The target was a TonB-dependent receptor from an unclassified Siphonobacter.

Target sequence: MTIEGQLVTRQNQPISDATILIQSGPGAFAEVAALTDANGKFSLSGLNQPGDYQVLVTTTVQQKSFTVHVPATSQTFVL

Starting nanobody, numbered sequentially along the chain: QVQLQESGGGSVQAGGSLKLSCAASGRTDSIRFMGWFRQAPGQDREFVATIIYGTVALYADSVKGRFTISRDNAKNTGYLQMNSLKPEDTAVYYCAATEGLSLRELREGGYWGQGTQVTVSS

Modelled complex:
Amino acid sequence: MTIEGQLVTRQNQPISDATILIQSGPGAFAEVAALTDANGKFSLSGLNQPGDYQVLVTTTVQQKSFTVHVPATSQTFVL
Amino acid sequence: QVQLQESGGGSVQAGGSLKLSCAASGRTDSIRFMGWFRQAPGQDREFVATIIYGTVALYADSVKGRFTISRDNAKNTGYLQMNSLKPEDTAVYYCAATEGLSLRELREGGYWGQGTQVTVSS
Repeated sequence: MTIEGQLVTRQNQPISDATILIQSGPGAFAEVAALTDANGKFSLSGLNQPGDYQVLVTTTVQQKSFTVHVPATSQTFVL
Repeated sequence: QVQLQESGGGSVQAGGSLKLSCAASGRTDSIRFMGWFRQAPGQDREFVATIIYGTVALYADSVKGRFTISRDNAKNTGYLQMNSLKPEDTAVYYCAATEGLSLRELREGGYWGQGTQVTVSS
């Protein structure tokens, strides 16, 4: 199972090179992390269970957590 | 195009410390993830720690609070400081690196060192 999406500013500008990882959720996920690409897109693959995940986004200036209910459609995370 | 060389392994008594080094050479400017995996006899290779762009660190639950990963970008060298070592930490430790955008790409398609033995006796 996979969490996919895009990271943007409140002005809908993509945020590249941000770190995306799982803070908490069901099952084993300690090895799930990704970076956003030039268009702010990311993919966290290797999730083994459906349920609620806390996804931590880290940039050079801030961190913010998002709740994702897996299985999920593509996410838009706004910082 | 990236070569990795581990050093710093050895034998230590439980409660001791070791510092592993991973020197990278070649086209190192594009490395996004650098990390450590370990494999004990009869076990699957397991994730230990990764550092992302030299700033964000992620640890396996079994080593949190005891191990610290870092990277010196000027020397293209990663480090794993291992404190409060336990016999369960005995394994071959592998350095890995990738240009990819995910930890899965580190695990499945990264560059790998040849490994360094860490032995912790009780």

All structures and outcomes here were predicted rather than measured, and real binding may differ.

The first candidate changed the binder with F33M, I52L, S102G and R107G, and appeared to impair predicted binding severely. In the starting baseline, F33 in CDR1 and I52 in CDR2 had rested on target L35, while in CDR3, S102 touched target A34 and R107 formed a salt bridge with target E31. Glycine removed both CDR3 side chains and may have loosened the loop, but no reliable pose emerged to show which change mattered.

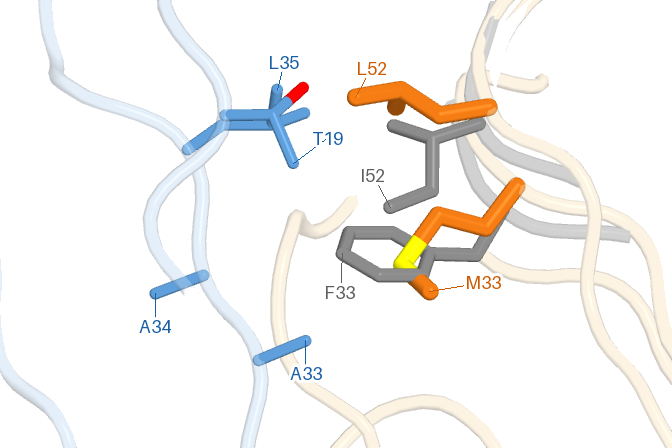
I52L and F33M overlaid on the baseline pose, with old side chains gray, new ones orange and target T19, A33, A34 and L35 blue. Only one of the repeated predictions is pictured each time, with dashes for its possible hydrogen bonds; only those that persist from model to model count as bonds in the text.

For L103K alone, the predicted consequence was a loss in complex formation. Binder L103 had lain against target E31 and A33, sharing a backbone hydrogen bond with A33. Lysine might seem a natural partner for that glutamate, yet the binder could not be placed confidently, and the contacts did not explain why.

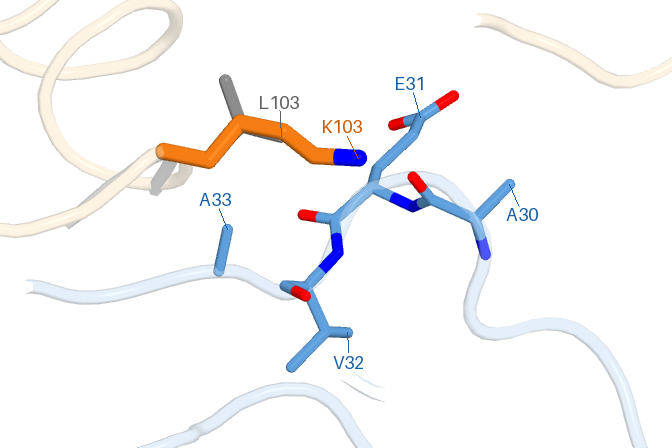
L103K overlaid on the baseline pose beside target A30 to A33.

Combining I52F, V56Y, L58I and L101W was computed to be strongly affinity-reducing. Binder I52 and L101 had both leaned on target L35, and V56 on target T19. Three bulky aromatics may have crowded this surface, although the complex was too uncertain to tell.

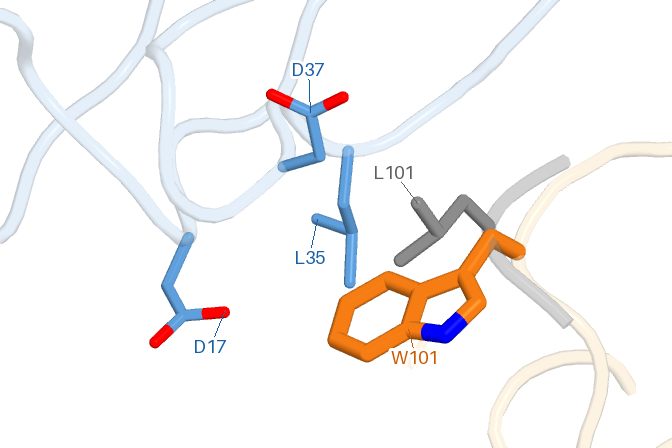
L101W beside target D17, L35 and D37.

With F33V, V56N, S102Y and R107N, recognition of the target was expected to deteriorate sharply. The binder gave up its ring over target A33 and L35 and its positive charge opposite target E31. No dependable arrangement took their place.

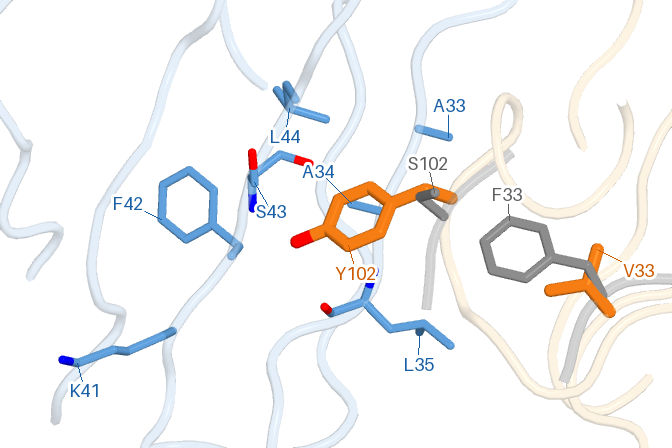
S102Y and F33V overlaid on the baseline pose near target A33 to L35 and K41 to L44.

F33Q, Y53R, L101I and S102D together were modelled as highly unfavorable. Binder F33, Y53 and L101 had all touched target L35, so polar replacements for both rings plausibly weakened its hydrophobic cover. The pose was uncertain, and the starting design remained the baseline.

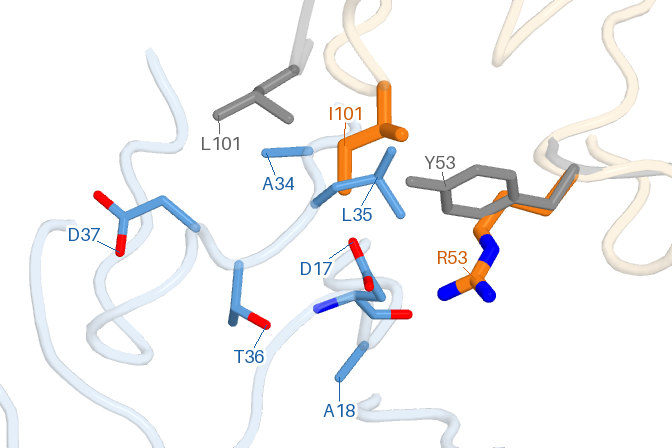
L101I and Y53R overlaid on the baseline pose near target D17 and A34 to D37.

L103V appeared to improve predicted binding and was carried forward. Valine kept the contacts with target E31 and A33, including the backbone hydrogen bond. Elsewhere, binder F47 gained contact with target A30, while V56 lost target T19. Beta-branched residues favor an extended backbone, which may have helped pairing with the target strand in this setting.

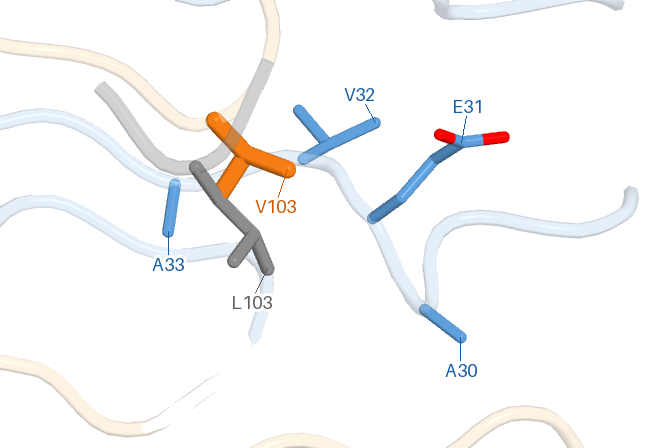
L103V beside target A30 to A33.

Adding R32I, Y53F, Y59F and L101V brought a large predicted loss in complex formation, with no trustworthy pose. Phenylalanine lacked the hydroxyl of binder Y53, which had hydrogen-bonded to target D17. Binder R32 and L101 had both touched target L35, so several causes were possible.

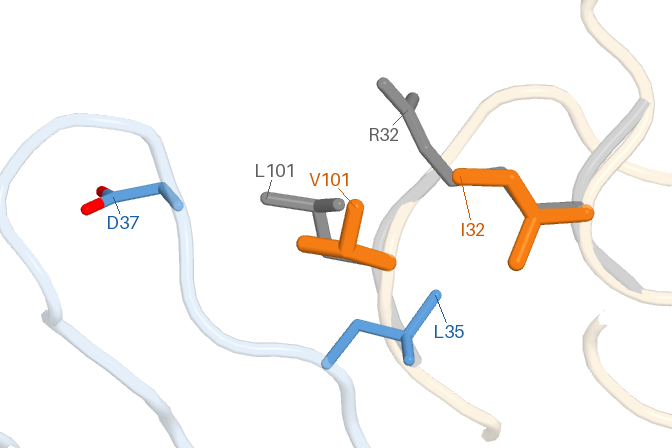
L101V and R32I overlaid on the baseline pose near target L35 and D37.

L101V by itself was computed to reduce affinity. Valine preserved the backbone hydrogen bond and packing with target L35 but lost contact with target D37. The change that had helped at binder position 103 thus hurt at 101, probably because this position needed a longer reach.

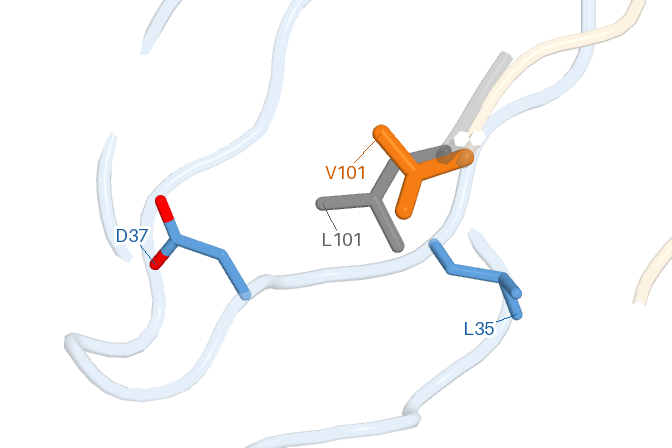
L101V beside target L35 and D37.

Once F33S, I52V, Y53R and V56D were made, predicted recognition deteriorated greatly. The first three changes removed hydrophobic bulk that had covered target L35, whereas binder V56 had only grazed target L21. Poorer burial of L35 was a reasonable suspect, but there was no firm pose to check.

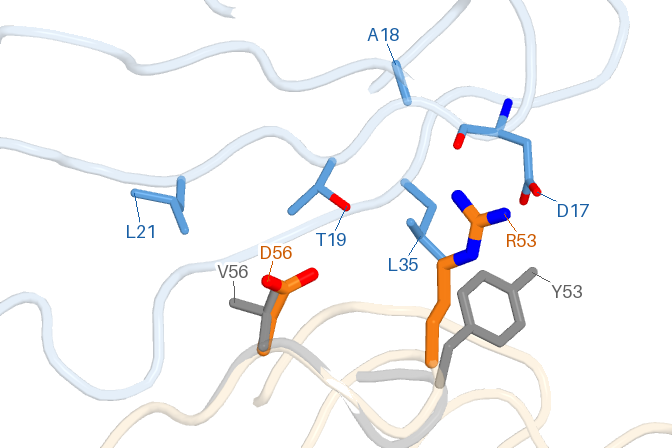
Y53R and V56D overlaid on the baseline pose near target D17, T19, L21 and L35.

The single change F33Y was modelled as very unfavorable. Binder F33 had sat against target A34 and L35, and one added hydroxyl was enough to leave the complex unresolved. This suggested a snug, nonpolar site that suited phenylalanine's particular shape and offered a hydroxyl no partner.

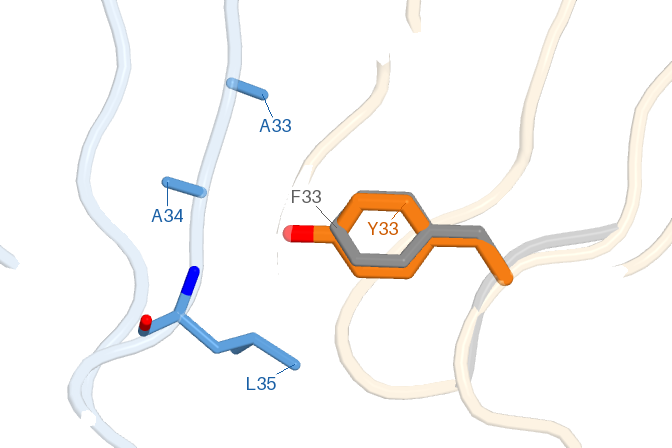
F33Y overlaid on the baseline pose beside target A33, A34 and L35.

R32Y, S102N and R107K appeared to impair predicted binding. Binder Y32 still touched target L35, N102 traded packing on target A34 for hydrogen bonds to S45 and the backbone of S43, and binder R104 gained target G46. However, K107 did not keep the salt bridge to target E31 despite its positive charge. That loss may have outweighed the new bonds, and the L103V design stayed the baseline.

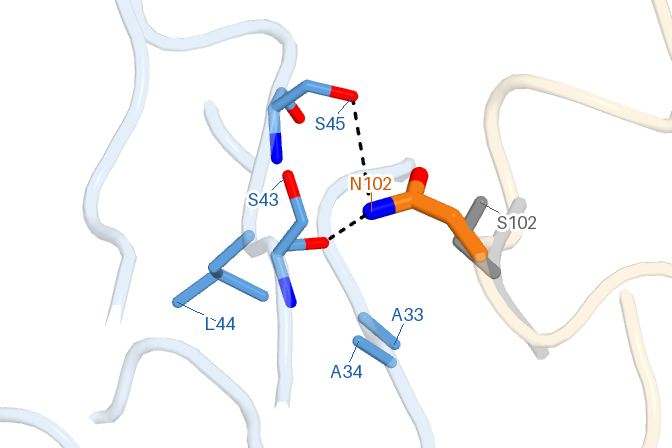
S102N beside target A34, S43 and S45.

The candidate with Y53L, L101R, V103I and R104S gave a predicted gain in complex formation and became the baseline. Binder L53 kept target L35 but gave up the hydrogen bond to D17. Binder R101 engaged that aspartate through a salt bridge and added a hydrogen bond to the backbone of target T36, while retaining leucine's contacts. Arginine can do both jobs because its charged tip sits on a long hydrocarbon stem.

Meanwhile, binder I103 added contact with target V32, and S104, like its predecessor, only brushed target S45. Binder V56 regained target T19, and S102 lost its packing on target A34. No single change could be credited.

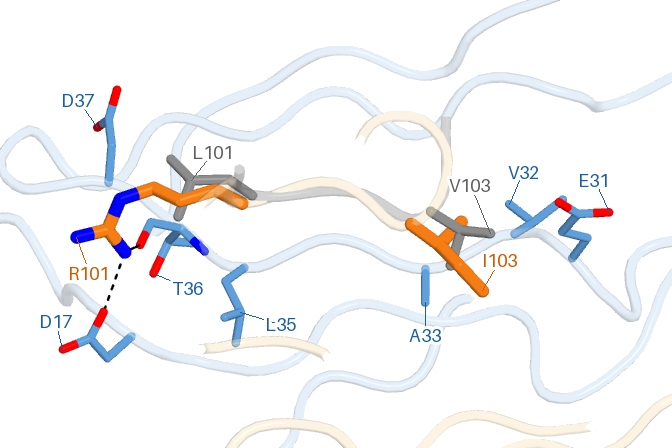
L101R and V103I beside target D17, E31 to A33 and L35 to D37.

F33W, Y59V, R101W and R107N were computed to reduce affinity greatly. Binder W101 retained target L35 and D37 but lost the bonds to D17 and T36, and N107 no longer held target E31. Although binder W33 added target A34, I103 lost its packing on target V32 and A33. Larger rings seemed a poor exchange for two salt bridges.

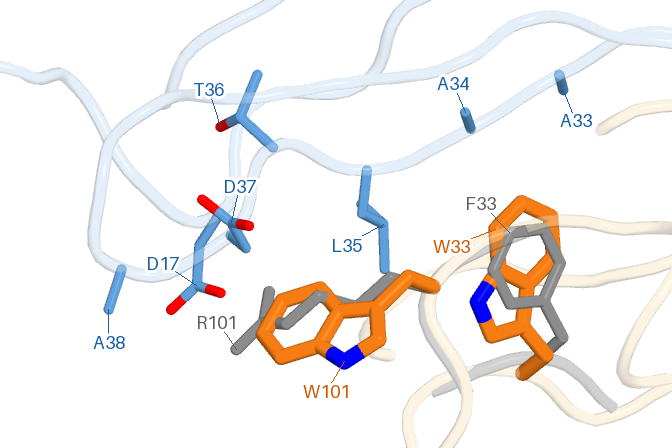
R101W and F33W beside target D17 and A33 to A38.

With L58I, I103V and E105S, recognition was expected to deteriorate. Binder position 58 shifted from target A30 to L21, while position 105 had no stable contact before or after. Valine, one carbon smaller than isoleucine, no longer reached target V32, which may have contributed.

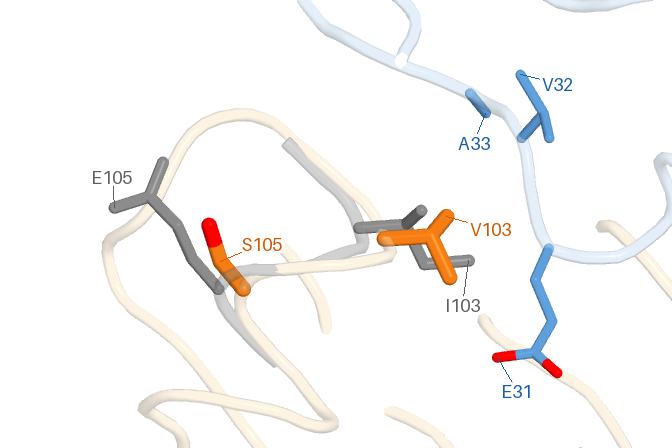
I103V and E105S with target E31, V32 and A33.

F33L, L58N, Y59R and I103F were predicted to be highly unfavorable. Binder L33 merely skimmed target L35, where phenylalanine had covered both A33 and L35. Binder F103 kept its backbone bond but lost packing on target V32 and A33. A new hydrogen bond from binder N58 to the backbone of target A30 apparently could not compensate.

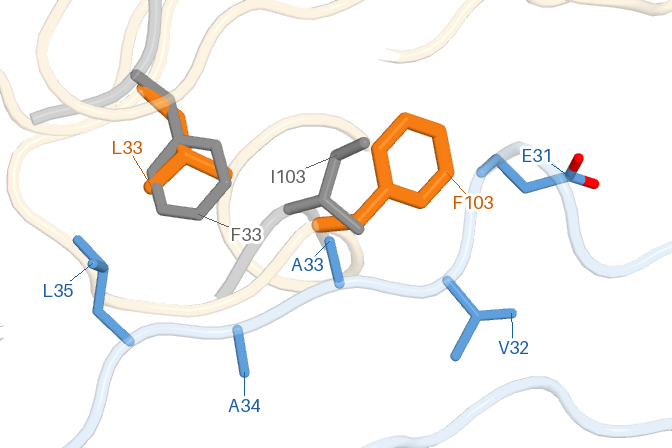
I103F and F33L beside target E31 to L35.

For R101G, I103R and S104R, the computed consequence was a steep loss in complex formation. Glycine removed the side chain that had reached target D17, T36 and D37, and R103 put a positive charge where lysine had already fared poorly. Without a reliable pose, these causes remained conjecture.

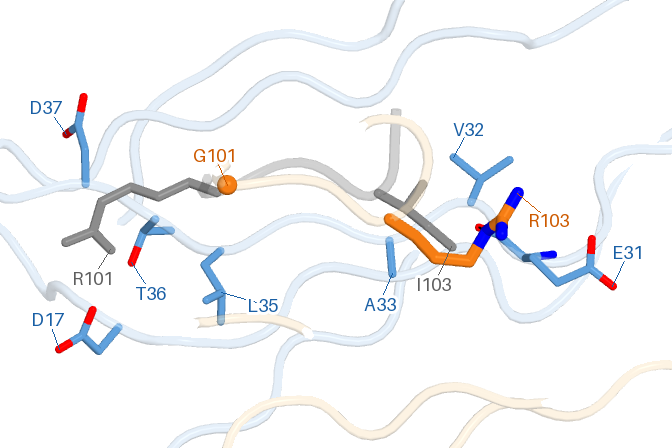
R101G and I103R beside target D17, E31 to A33 and L35 to D37.

S102H, I103E and S104E were predicted to enhance affinity and were carried forward. Where two serines had made only glancing contact, binder H102 and E104 hydrogen-bonded to target S43 and S45 respectively, probably thanks to their longer reach. Binder L58 also gained target L21. Binder E103 lost target V32 but kept the packing on E31 and A33 and the backbone bond. Since this brought two acids together, E103 may have been tolerated rather than helpful.

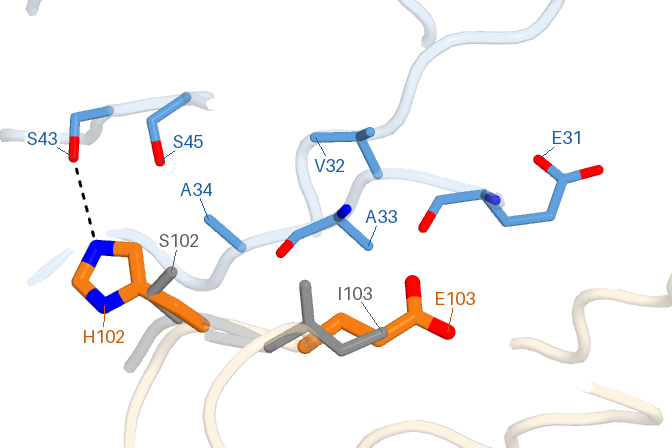
I103E and S102H beside target E31 to A34, S43 and S45.

After F33H, V56G, R101Y and E103G, modelled recognition deteriorated sharply and no convincing pose remained. The glycines removed side chains that had touched target T19, T58, E31 and A33. Tyrosine could not form the salt bridge to target D17, and histidine brought polarity to the patch around target L35.

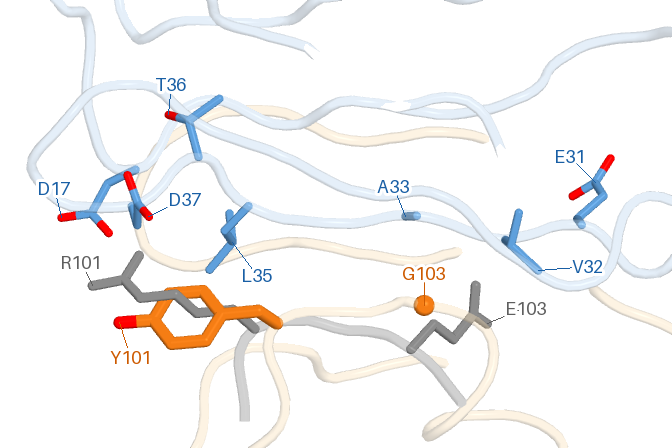
R101Y and E103G beside target D17, E31 to A33 and L35 to D37.

The best design overall carried Y53L, L101R, S102H, L103E and R104E relative to the start. It was predicted to bind far better than the starting nanobody, with moderate confidence in its interface.

Final sequence: QVQLQESGGGSVQAGGSLKLSCAASGRTDSIRFMGWFRQAPGQDREFVATIILGTVALYADSVKGRFTISRDNAKNTGYLQMNSLKPEDTAVYYCAATEGRHEEELREGGYWGQGTQVTVSS

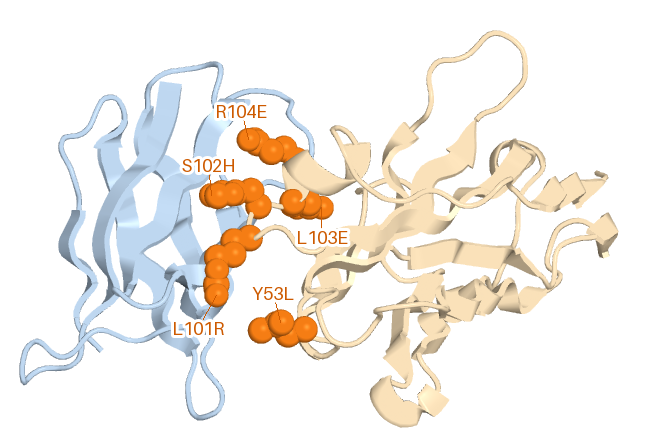
The final complex, with the target pale blue, the binder pale orange and side chains that differ from the start as orange spheres.

The predictions favored a binder whose CDR3 backbone paired with target L35 and A33 through positions 101 and 103, while R32, F33, I52 and L53 gathered around target L35. Phenylalanine was preferred at binder position 33, where every candidate with a replacement fared far worse, though only tyrosine was tested alone. Position 101 did best with arginine, long enough to touch target D37 and charged to meet D17. Position 103 accepted valine, isoleucine or, alongside other changes, glutamate. At binder positions 102 and 104, the best design used polar side chains that reached target S43 and S45.

The predictions argued against shortening binder position 101, placing a positive charge at 103 or stripping the hydrophobic cover from target L35. Candidates replacing binder R107 also lost ground, but that change was never isolated, and its salt bridge to target E31 was not among the final contacts.